The target was an HPt domain-containing protein from Chloroflexota, and the sequence used may be just one domain of it. HPt domains typically relay phosphoryl groups through a histidine in signalling pathways.

Target sequence: MEEQAIIDMPTYNELKELMGADFAVELIDTYNIETGALIEQLGQALTSGDVAVFGRCAHSIKSSSASLGALALSQQARELEMMGKANDLTGAGQKVEKLETDFLLVKQFLEELRNEP

Starting binder, a 66-residue minibinder: MEELVEKLKKILKLLIKENENSDIKSAFKKLLNKVENEELSEEELKEILKEIVRLYLEAIDKLSDN

Predicted structure:
Amino acid sequence: MEEQAIIDMPTYNELKELMGADFAVELIDTYNIETGALIEQLGQALTSGDVAVFGRCAHSIKSSSASLGALALSQQARELEMMGKANDLTGAGQKVEKLETDFLLVKQFLEELRNEP
Amino acid sequence: MEELVEKLKKILKLLIKENENSDIKSAFKKLLNKVENEELSEEELKEILKEIVRLYLEAIDKLSDN
Repeated sequence: MEEQAIIDMPTYNELKELMGADFAVELIDTYNIETGALIEQLGQALTSGDVAVFGRCAHSIKSSSASLGALALSQQARELEMMGKANDLTGAGQKVEKLETDFLLVKQFLEELRNEP
Repeated sequence: MEELVEKLKKILKLLIKENENSDIKSAFKKLLNKVENEELSEEELKEILKEIVRLYLEAIDKLSDN
């Protein structure tokens, strides 16, 4: 049984109620573009061994994902951030691949949410 | 149009109240002043919404720095 949904709906609904539907749509659109770019940069930093850039990218993915309720993805990014802070990217490749795959699911789900009335 | 203006004012006032970072807070205040005191087109208001979102993401990113 999956204990954590792709998007934590209470988190997302609270944001939408507080900030409005127009804000939520714009946030989703911005998040999808910027997080995609951050994951690409994360992969490049892994290949080059740039632990500082790796950690900063993971940090930004963590914070933005949590804001929209992508809590599982945020936790994955937190693990990667901690690896960057530890200056040890051993085994990060598998985790980055999983993050990218799971991000595509988050992106797809958010696109459905933004298109709902 | 008036509905979007009131929505942006509400969002900006909330974000100003909740943000402790002086640079980000100042940026939100500048946008609020613009919405309150200028006659803005629908396009200009949508651009302000985009900027609000980008500042929001910057704010949450900086909160996580600690």

The target's site was helical. It comprised a hydrophobic patch (Leu15, Leu18, Met19, Phe23, Leu27), neighbouring acidic and polar residues (Glu17, Asp22, Glu26, Thr30, Glu34) and a polar stretch (His59, Ser60, Lys62, Ser63, Ser64, Ser67). The binder faced it with its first and third helices, and all mutations were in the binder. Every structure and binding effect described here was computed, not measured.

## Variant 1

Lysine in place of Leu14, tyrosine in place of Ile60 and histidine in place of Ser64 seemed to lower predicted affinity. Lys14 still lay against target Leu18, but brought a charge to a hydrophobic contact. The bulkier Tyr60 exchanged target Ser63 for Ala66 and Ser67, while His64 remained peripheral. Either of the first two changes could have been costly.

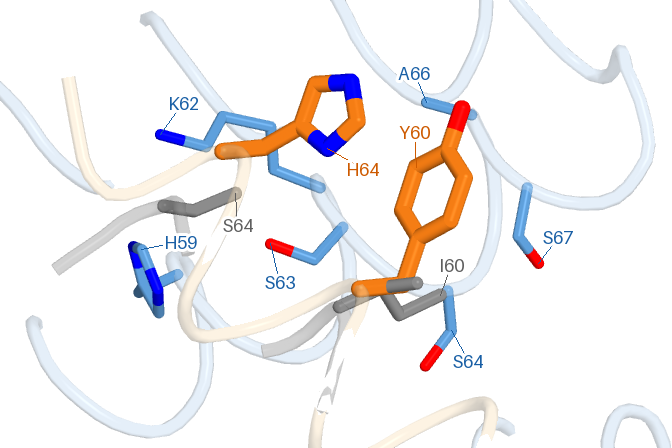
Tyrosine in place of Ile60 and histidine in place of Ser64 near target His59, Ser63 and Ser67, with old side chains gray, new ones orange and target residues blue. Throughout, dashed lines are the polar contacts of just the one model drawn; only those that persist from model to model count as bonds in the text.

## Variant 2

Valine in place of Leu49, phenylalanine in place of Tyr56 and asparagine in place of Ser64 merited attention for greatly impairing predicted binding. The shorter Val49 kept target Glu26 but no longer reached Asp22 or Phe23, a plausible cause. Phe56 retained target Phe23 and Leu27 despite lacking the hydroxyl, and Asn64 made no lasting contact.

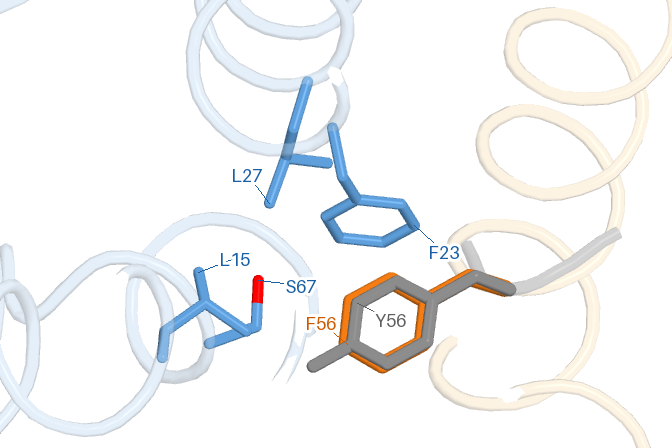
Phenylalanine in place of Tyr56, with target Leu15, Phe23, Leu27 and Ser67.

## Variant 3

Binding was modelled for phenylalanine in place of Leu4, arginine in place of Lys50 and leucine in place of Tyr56, which together hurt it severely. No reliable binding geometry emerged. Leu4 had been marginal and Lys50 had rested on target Glu26, whereas Tyr56 had covered target Phe23 and Leu27, making the loss of its ring a likely suspect.

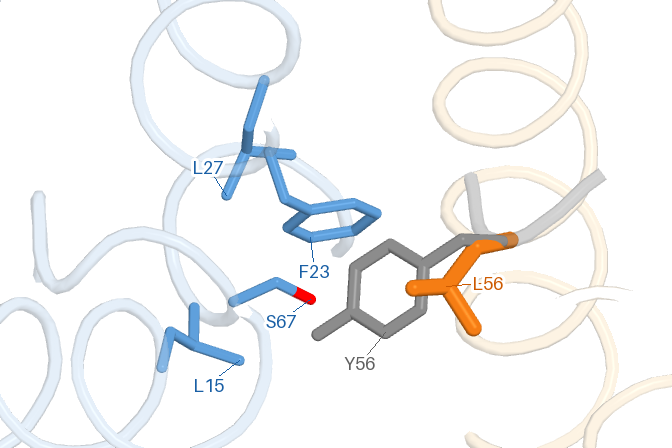
Leucine in place of Tyr56, with target Leu15, Phe23, Leu27 and Ser67.

## Variant 4

With arginine in place of Lys7, alanine in place of Arg54, glutamate in place of Asp61 and phenylalanine in place of Asp65, the design was predicted to bind more weakly. Ala54 forfeited the salt bridge to target Glu34. Glu61 still hydrogen-bonded to target His59 and Ser60, Phe65 leaned on His59, and Arg7 only grazed the target. The added packing apparently failed to offset the losses.

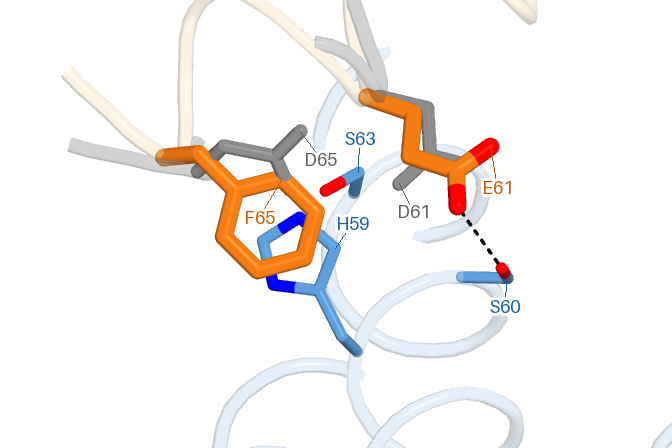
Glutamate in place of Asp61 and phenylalanine in place of Asp65, with target His59, Ser60 and Ser63.

## Variant 5

Arginine in place of Lys7, proline in place of Ile11 and isoleucine in place of Leu14 appeared to raise predicted affinity. Arg7 formed a salt bridge with target Asp22, which lysine had only brushed. Pro11 kept target Met19 but lost Phe23, while Ile14 added Met19 to its Leu18 contact. The binder's Lys10 gained hydrogen bonds to the backbone of target Glu17 and Leu18, and its Tyr56 reached target Ser67.

Proline often bends a helix and may have reseated this one, although no mutation was tested alone. All three were carried forward in the new best design so far.

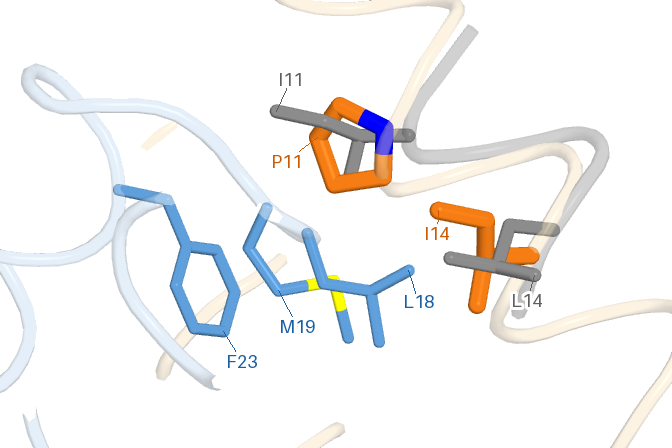
Isoleucine in place of Leu14 and proline in place of Ile11, with target Leu18, Met19 and Phe23.

## Variant 6

Lysine in place of Glu2, alanine in place of Pro11, aspartate in place of Asn33 and lysine in place of Glu58 were notable for impairing predicted binding. Of these positions, only 11 lay at the interface, and alanine scarcely reached target Met19. Lys10 lost its bonds to the target backbone and Arg7 its packing against target Asp22, suggesting that proline had helped position the first helix.

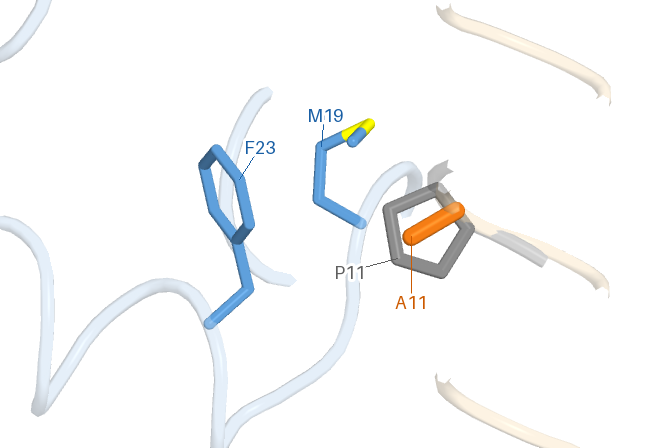
Alanine in place of Pro11, with target Met19 and Phe23.

## Variant 7

Binding was computed for arginine in place of Lys10, asparagine in place of Lys50, tyrosine in place of Leu57 and lysine in place of Asp65, which weakened it. Asn50 hydrogen-bonded to target Glu26, and Tyr57 to the backbone of target Leu27. However, Arg10 held the backbone of target Leu18 without Glu17, and Lys65 lost a backbone hydrogen bond with target Lys62, possibly through charge repulsion.

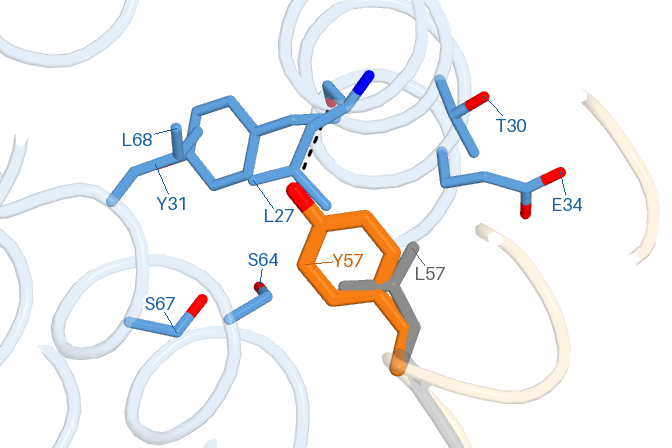
Tyrosine in place of Leu57, with target residues including Leu27, Thr30 and Ser64.

## Variant 8

Carrying lysine in place of Leu4, arginine in place of Lys10 and valine in place of Ile60, the binder was predicted to match the best design so far. Arg10 reproduced lysine's bonds to the backbone of target Glu17 and Leu18, as suited another long hydrogen-bond donor. Val60 touched target Ser67 as well as Ser63, and position 4 lost only a glancing contact. The mutations were not retained.

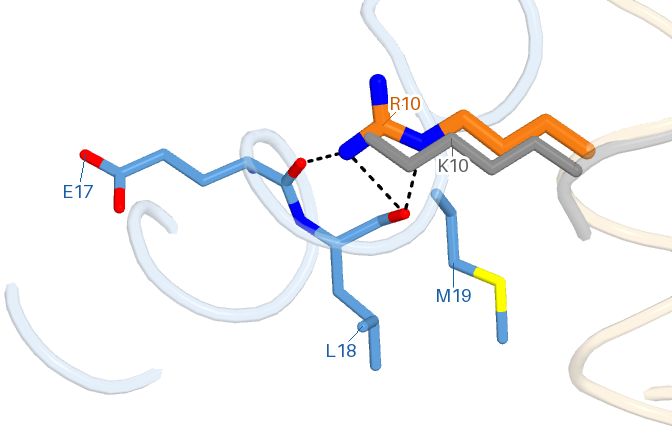
Arginine in place of Lys10, with target Glu17, Leu18 and Met19.

## Variant 9

Valine in place of Leu4, valine in place of Ile14 and asparagine in place of Asp61 seemed to leave predicted affinity where it was, and were not kept. Val14 still met target Leu18 and Met19. Asn61 preserved hydrogen bonds to target His59 and Ser60, suggesting that a charge was unnecessary there. Lys10 lost its bond to target Leu18, while Tyr56 gained one to target Ser67.

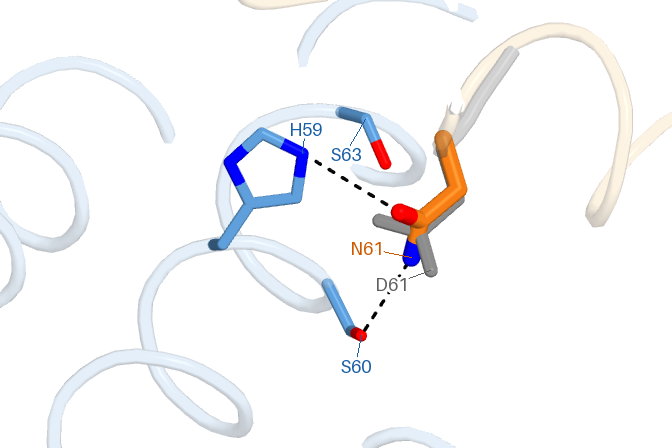
Asparagine in place of Asp61, with target His59, Ser60 and Ser63.

## Variant 10

Lysine in place of Arg7, serine in place of Ile60, histidine in place of Asp61 and glutamate in place of Asn66 were of interest for sharply impairing predicted binding. Lys7 kept the salt bridge to target Asp22, and position 66 stayed peripheral. The small, polar serine at 60 lost firm packing on target Ser63. His61 gave up hydrogen bonds to target Ser60 and the His59 side chain for one to target Ser64. These losses probably dominated.

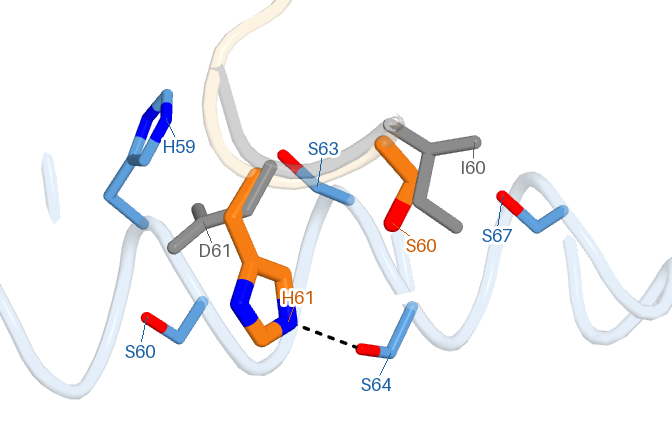
Histidine in place of Asp61 and serine in place of Ile60, with target His59, Ser60, Ser63, Ser64 and Ser67.

## Variant 11

Binding was modelled for methionine in place of Pro11, tryptophan in place of Ile14 and tyrosine in place of Leu49, which hurt it greatly. Met11 reached target Phe23, and Tyr49 added a hydrogen bond to that residue's backbone. Yet Trp14 lost target Leu18, Lys10 its backbone bonds and Tyr56 target Ser67. The larger side chains may have prevented a close fit.

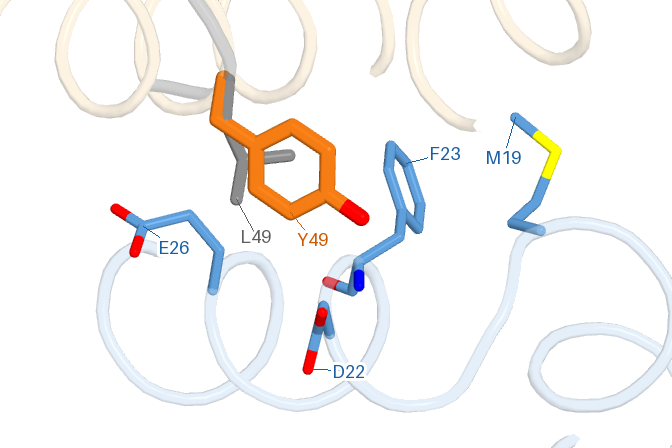
Tyrosine in place of Leu49, with target Met19, Asp22, Phe23 and Glu26.

## Variant 12

With alanine in place of Arg7, tyrosine in place of Lys50, aspartate in place of Ser64 and tyrosine in place of Asp65, the binder was expected to bind about as well as the best design so far, which stood. Tyr50 kept target Glu26. Ala7 lost the salt bridge to target Asp22, and Tyr65 the backbone bond with target Lys62. Salt bridges from Asp64 to target Lys62 and from Arg54 to target Glu34 may have compensated.

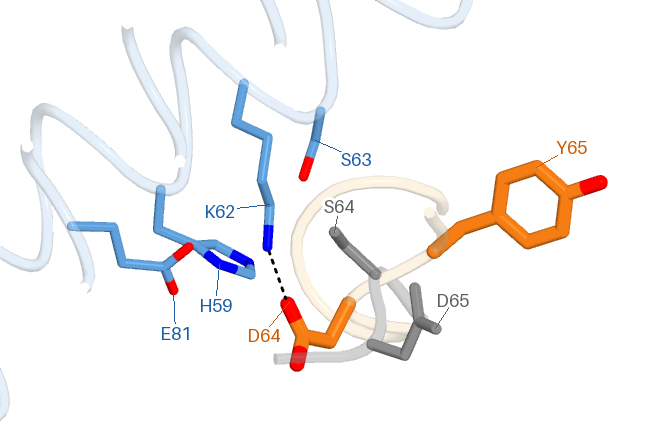
Aspartate in place of Ser64 and tyrosine in place of Asp65, with target His59, Lys62, Ser63 and Glu81.

## Variant 13

Tyrosine in place of Arg7, glutamate in place of Lys50 and lysine in place of Val53 appeared to lower predicted affinity greatly. The binder docked differently. Val53 had nestled among target Phe23, Glu26, Leu27 and Thr30, a setting probably too tight and hydrophobic for lysine, which turned to Met19 and Phe23. Glu50 left target Glu26, perhaps repelled, and Tyr7 lost target Asp22.

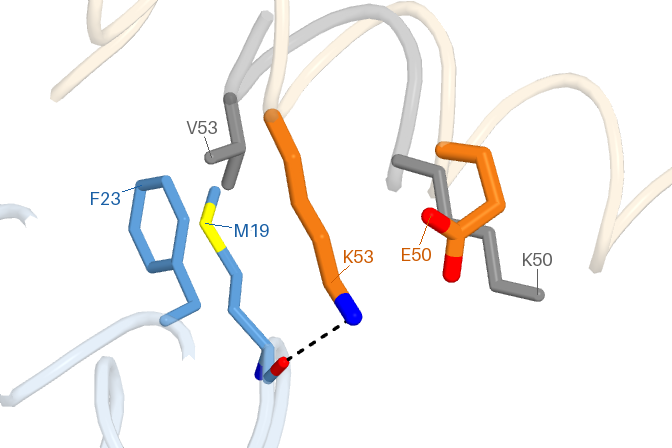
Lysine in place of Val53 and glutamate in place of Lys50, with target Met19 and Phe23 and the old binder laid onto the new pose.

## Variant 14

Histidine in place of Leu4, proline in place of Val53, asparagine in place of Tyr56 and arginine in place of Leu57 deserved note for severely impairing predicted binding. The binder could not be placed with confidence. Positions 53, 56 and 57 had all enclosed target Leu27. Polar replacements presumably removed that cover, and proline may have distorted the third helix.

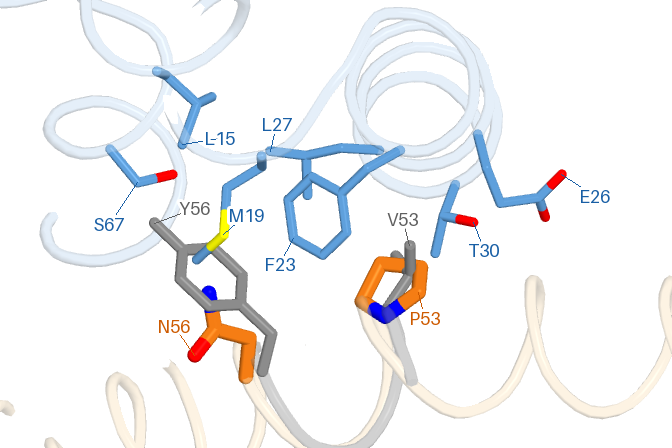
Asparagine in place of Tyr56 and proline in place of Val53, laid onto the earlier design's pose near target Phe23, Leu27 and Thr30.

## Variant 15

Binding was computed for isoleucine in place of Lys9, aspartate in place of Asn33, aspartate in place of Glu42 and valine in place of Ile60, which neither helped nor hurt and were not adopted. The first three lay outside the interface. Val60 again spanned target Ser63 and Ser67, apparently an adequate substitute for the similarly branched isoleucine.

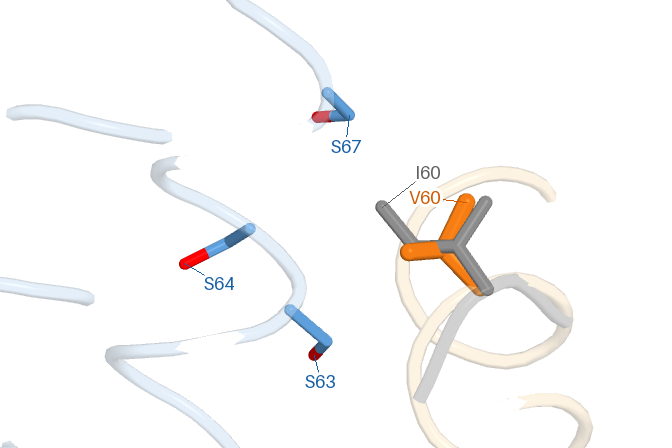
Valine in place of Ile60, with target Ser63, Ser64 and Ser67.

## Variant 16

Carrying methionine in place of Tyr56, alanine in place of Leu57 and isoleucine in place of Asn66, the design was predicted to be a much weaker binder. Met56 retained only target Leu27, and Ala57 traded target Leu27, Thr30 and Ser64 for Ser63. Ile66 made no stable contact. The binder shifted and Lys10 lost its backbone bonds, suggesting that bulk at 56 and 57 had anchored it.

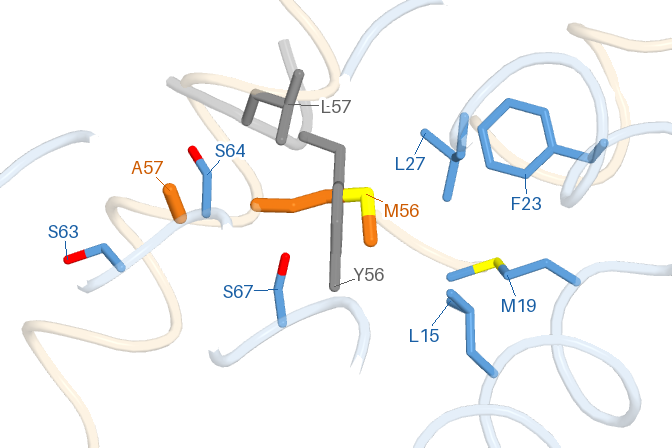
Methionine in place of Tyr56 and alanine in place of Leu57, with target residues including Phe23, Leu27 and Ser63.

## Variant 17

Leucine in place of Pro11, isoleucine in place of Ser64 and tyrosine in place of Asn66 seemed to reduce predicted affinity. Ile64 and Tyr66 lay clear of the target. Leu11 gained target Phe23, but Ile14 lost target Met19 and Lys10 its backbone bonds. Those bonds had also vanished with alanine or methionine at 11, pointing to a role for proline's shape.

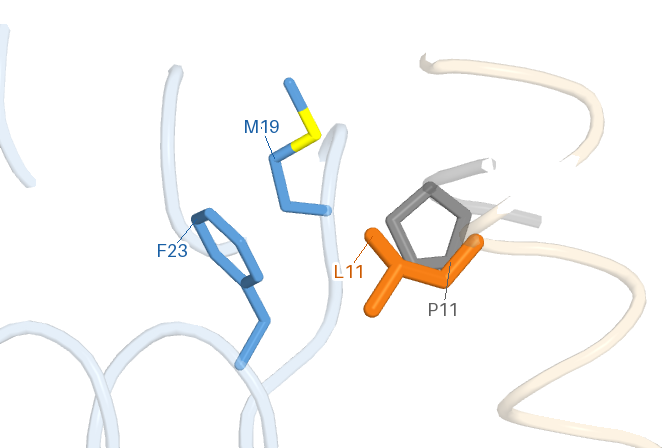
Leucine in place of Pro11, with target Met19 and Phe23.

## Variant 18

Tyrosine in place of Leu49, phenylalanine in place of Ile52, glutamine in place of Tyr56 and alanine in place of Leu57 were noteworthy for greatly impairing predicted binding. No dependable complex was obtained. The new rings may have crowded target Phe23, which Leu49 and Ile52 had contacted, while Gln56 and Ala57 probably stripped hydrophobic cover from target Leu27.

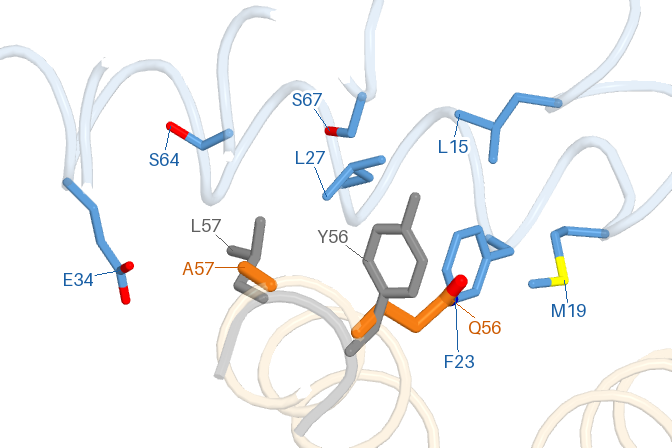
Glutamine in place of Tyr56 and alanine in place of Leu57, laid onto the earlier design's pose near target Phe23, Leu27 and Ser64.

## Variant 19

Binding was modelled for arginine in place of Lys10, serine in place of Asn19, valine in place of Ile60 and alanine in place of Leu63, which improved it. Arg10 held the backbone of target Glu17 and Leu18, and Val60 met target Ser63 and Ser67, but they had done so in variant 8 without a net gain. The binder's Ser19, in a loop, and Ala63 made no lasting target contact, so the contacts did not explain the improvement. All four mutations were kept.

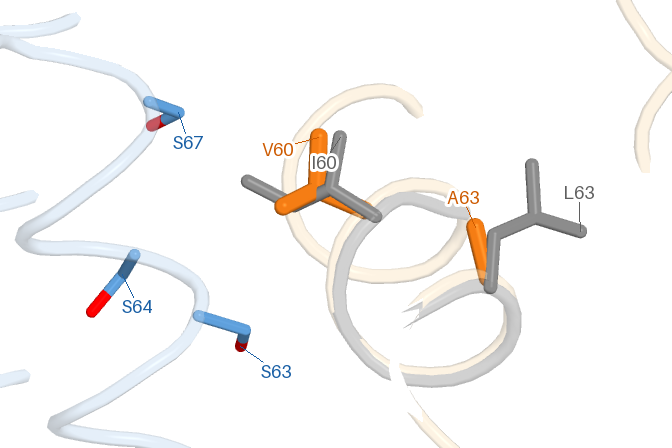
Valine in place of Ile60 and alanine in place of Leu63, with target Ser63, Ser64 and Ser67.

## Final design and preferences of the target

Variant 19, which included the mutations of variant 5, was the best design overall. Its interface was predicted with confidence, and its predicted binding exceeded that of the starting design.

Final sequence: MEELVERLKRPLKILIKESENSDIKSAFKKLLNKVENEELSEEELKEILKEIVRLYLEAVDKASDN

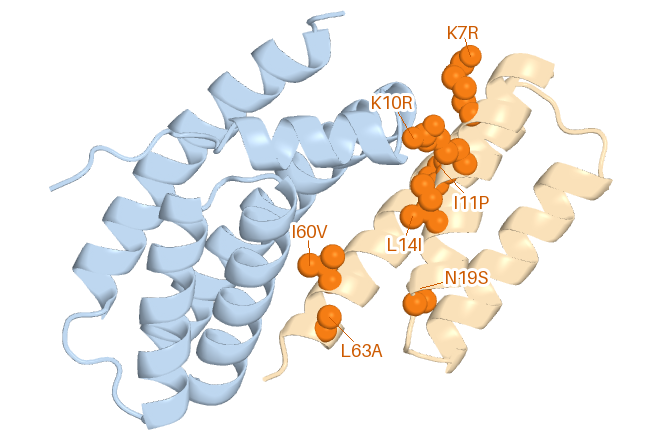
The final complex, with the target pale blue, the binder pale orange and side chains differing from the start as orange spheres.

Because mutations came in groups, preferences at single positions remained inferences. The predictions favored a hydrophobic face on the binder's third helix around target Phe23 and Leu27: leucine at 49 and 57, isoleucine at 52, valine at 53 and tyrosine at 56. Further along, they favored valine or isoleucine at 60 against target Ser63, and aspartate or asparagine at 61 for hydrogen bonds to target His59 and Ser60.

On the first helix, they favored proline at 11, isoleucine or valine at 14 and leucine at 15 over target Leu18 and Met19, with arginine or lysine at 10 bonding to the target backbone. Arginine at 7 suited target Asp22, although its loss was tolerated when other salt bridges formed.

The predictions disfavored designs that replaced Pro11 or Tyr56, put charge or proline at 53, resized 49 or 57, placed lysine or tryptophan at 14, or put serine or tyrosine at 60. Extra contacts generally did not pay when they came at the expense of the existing fit.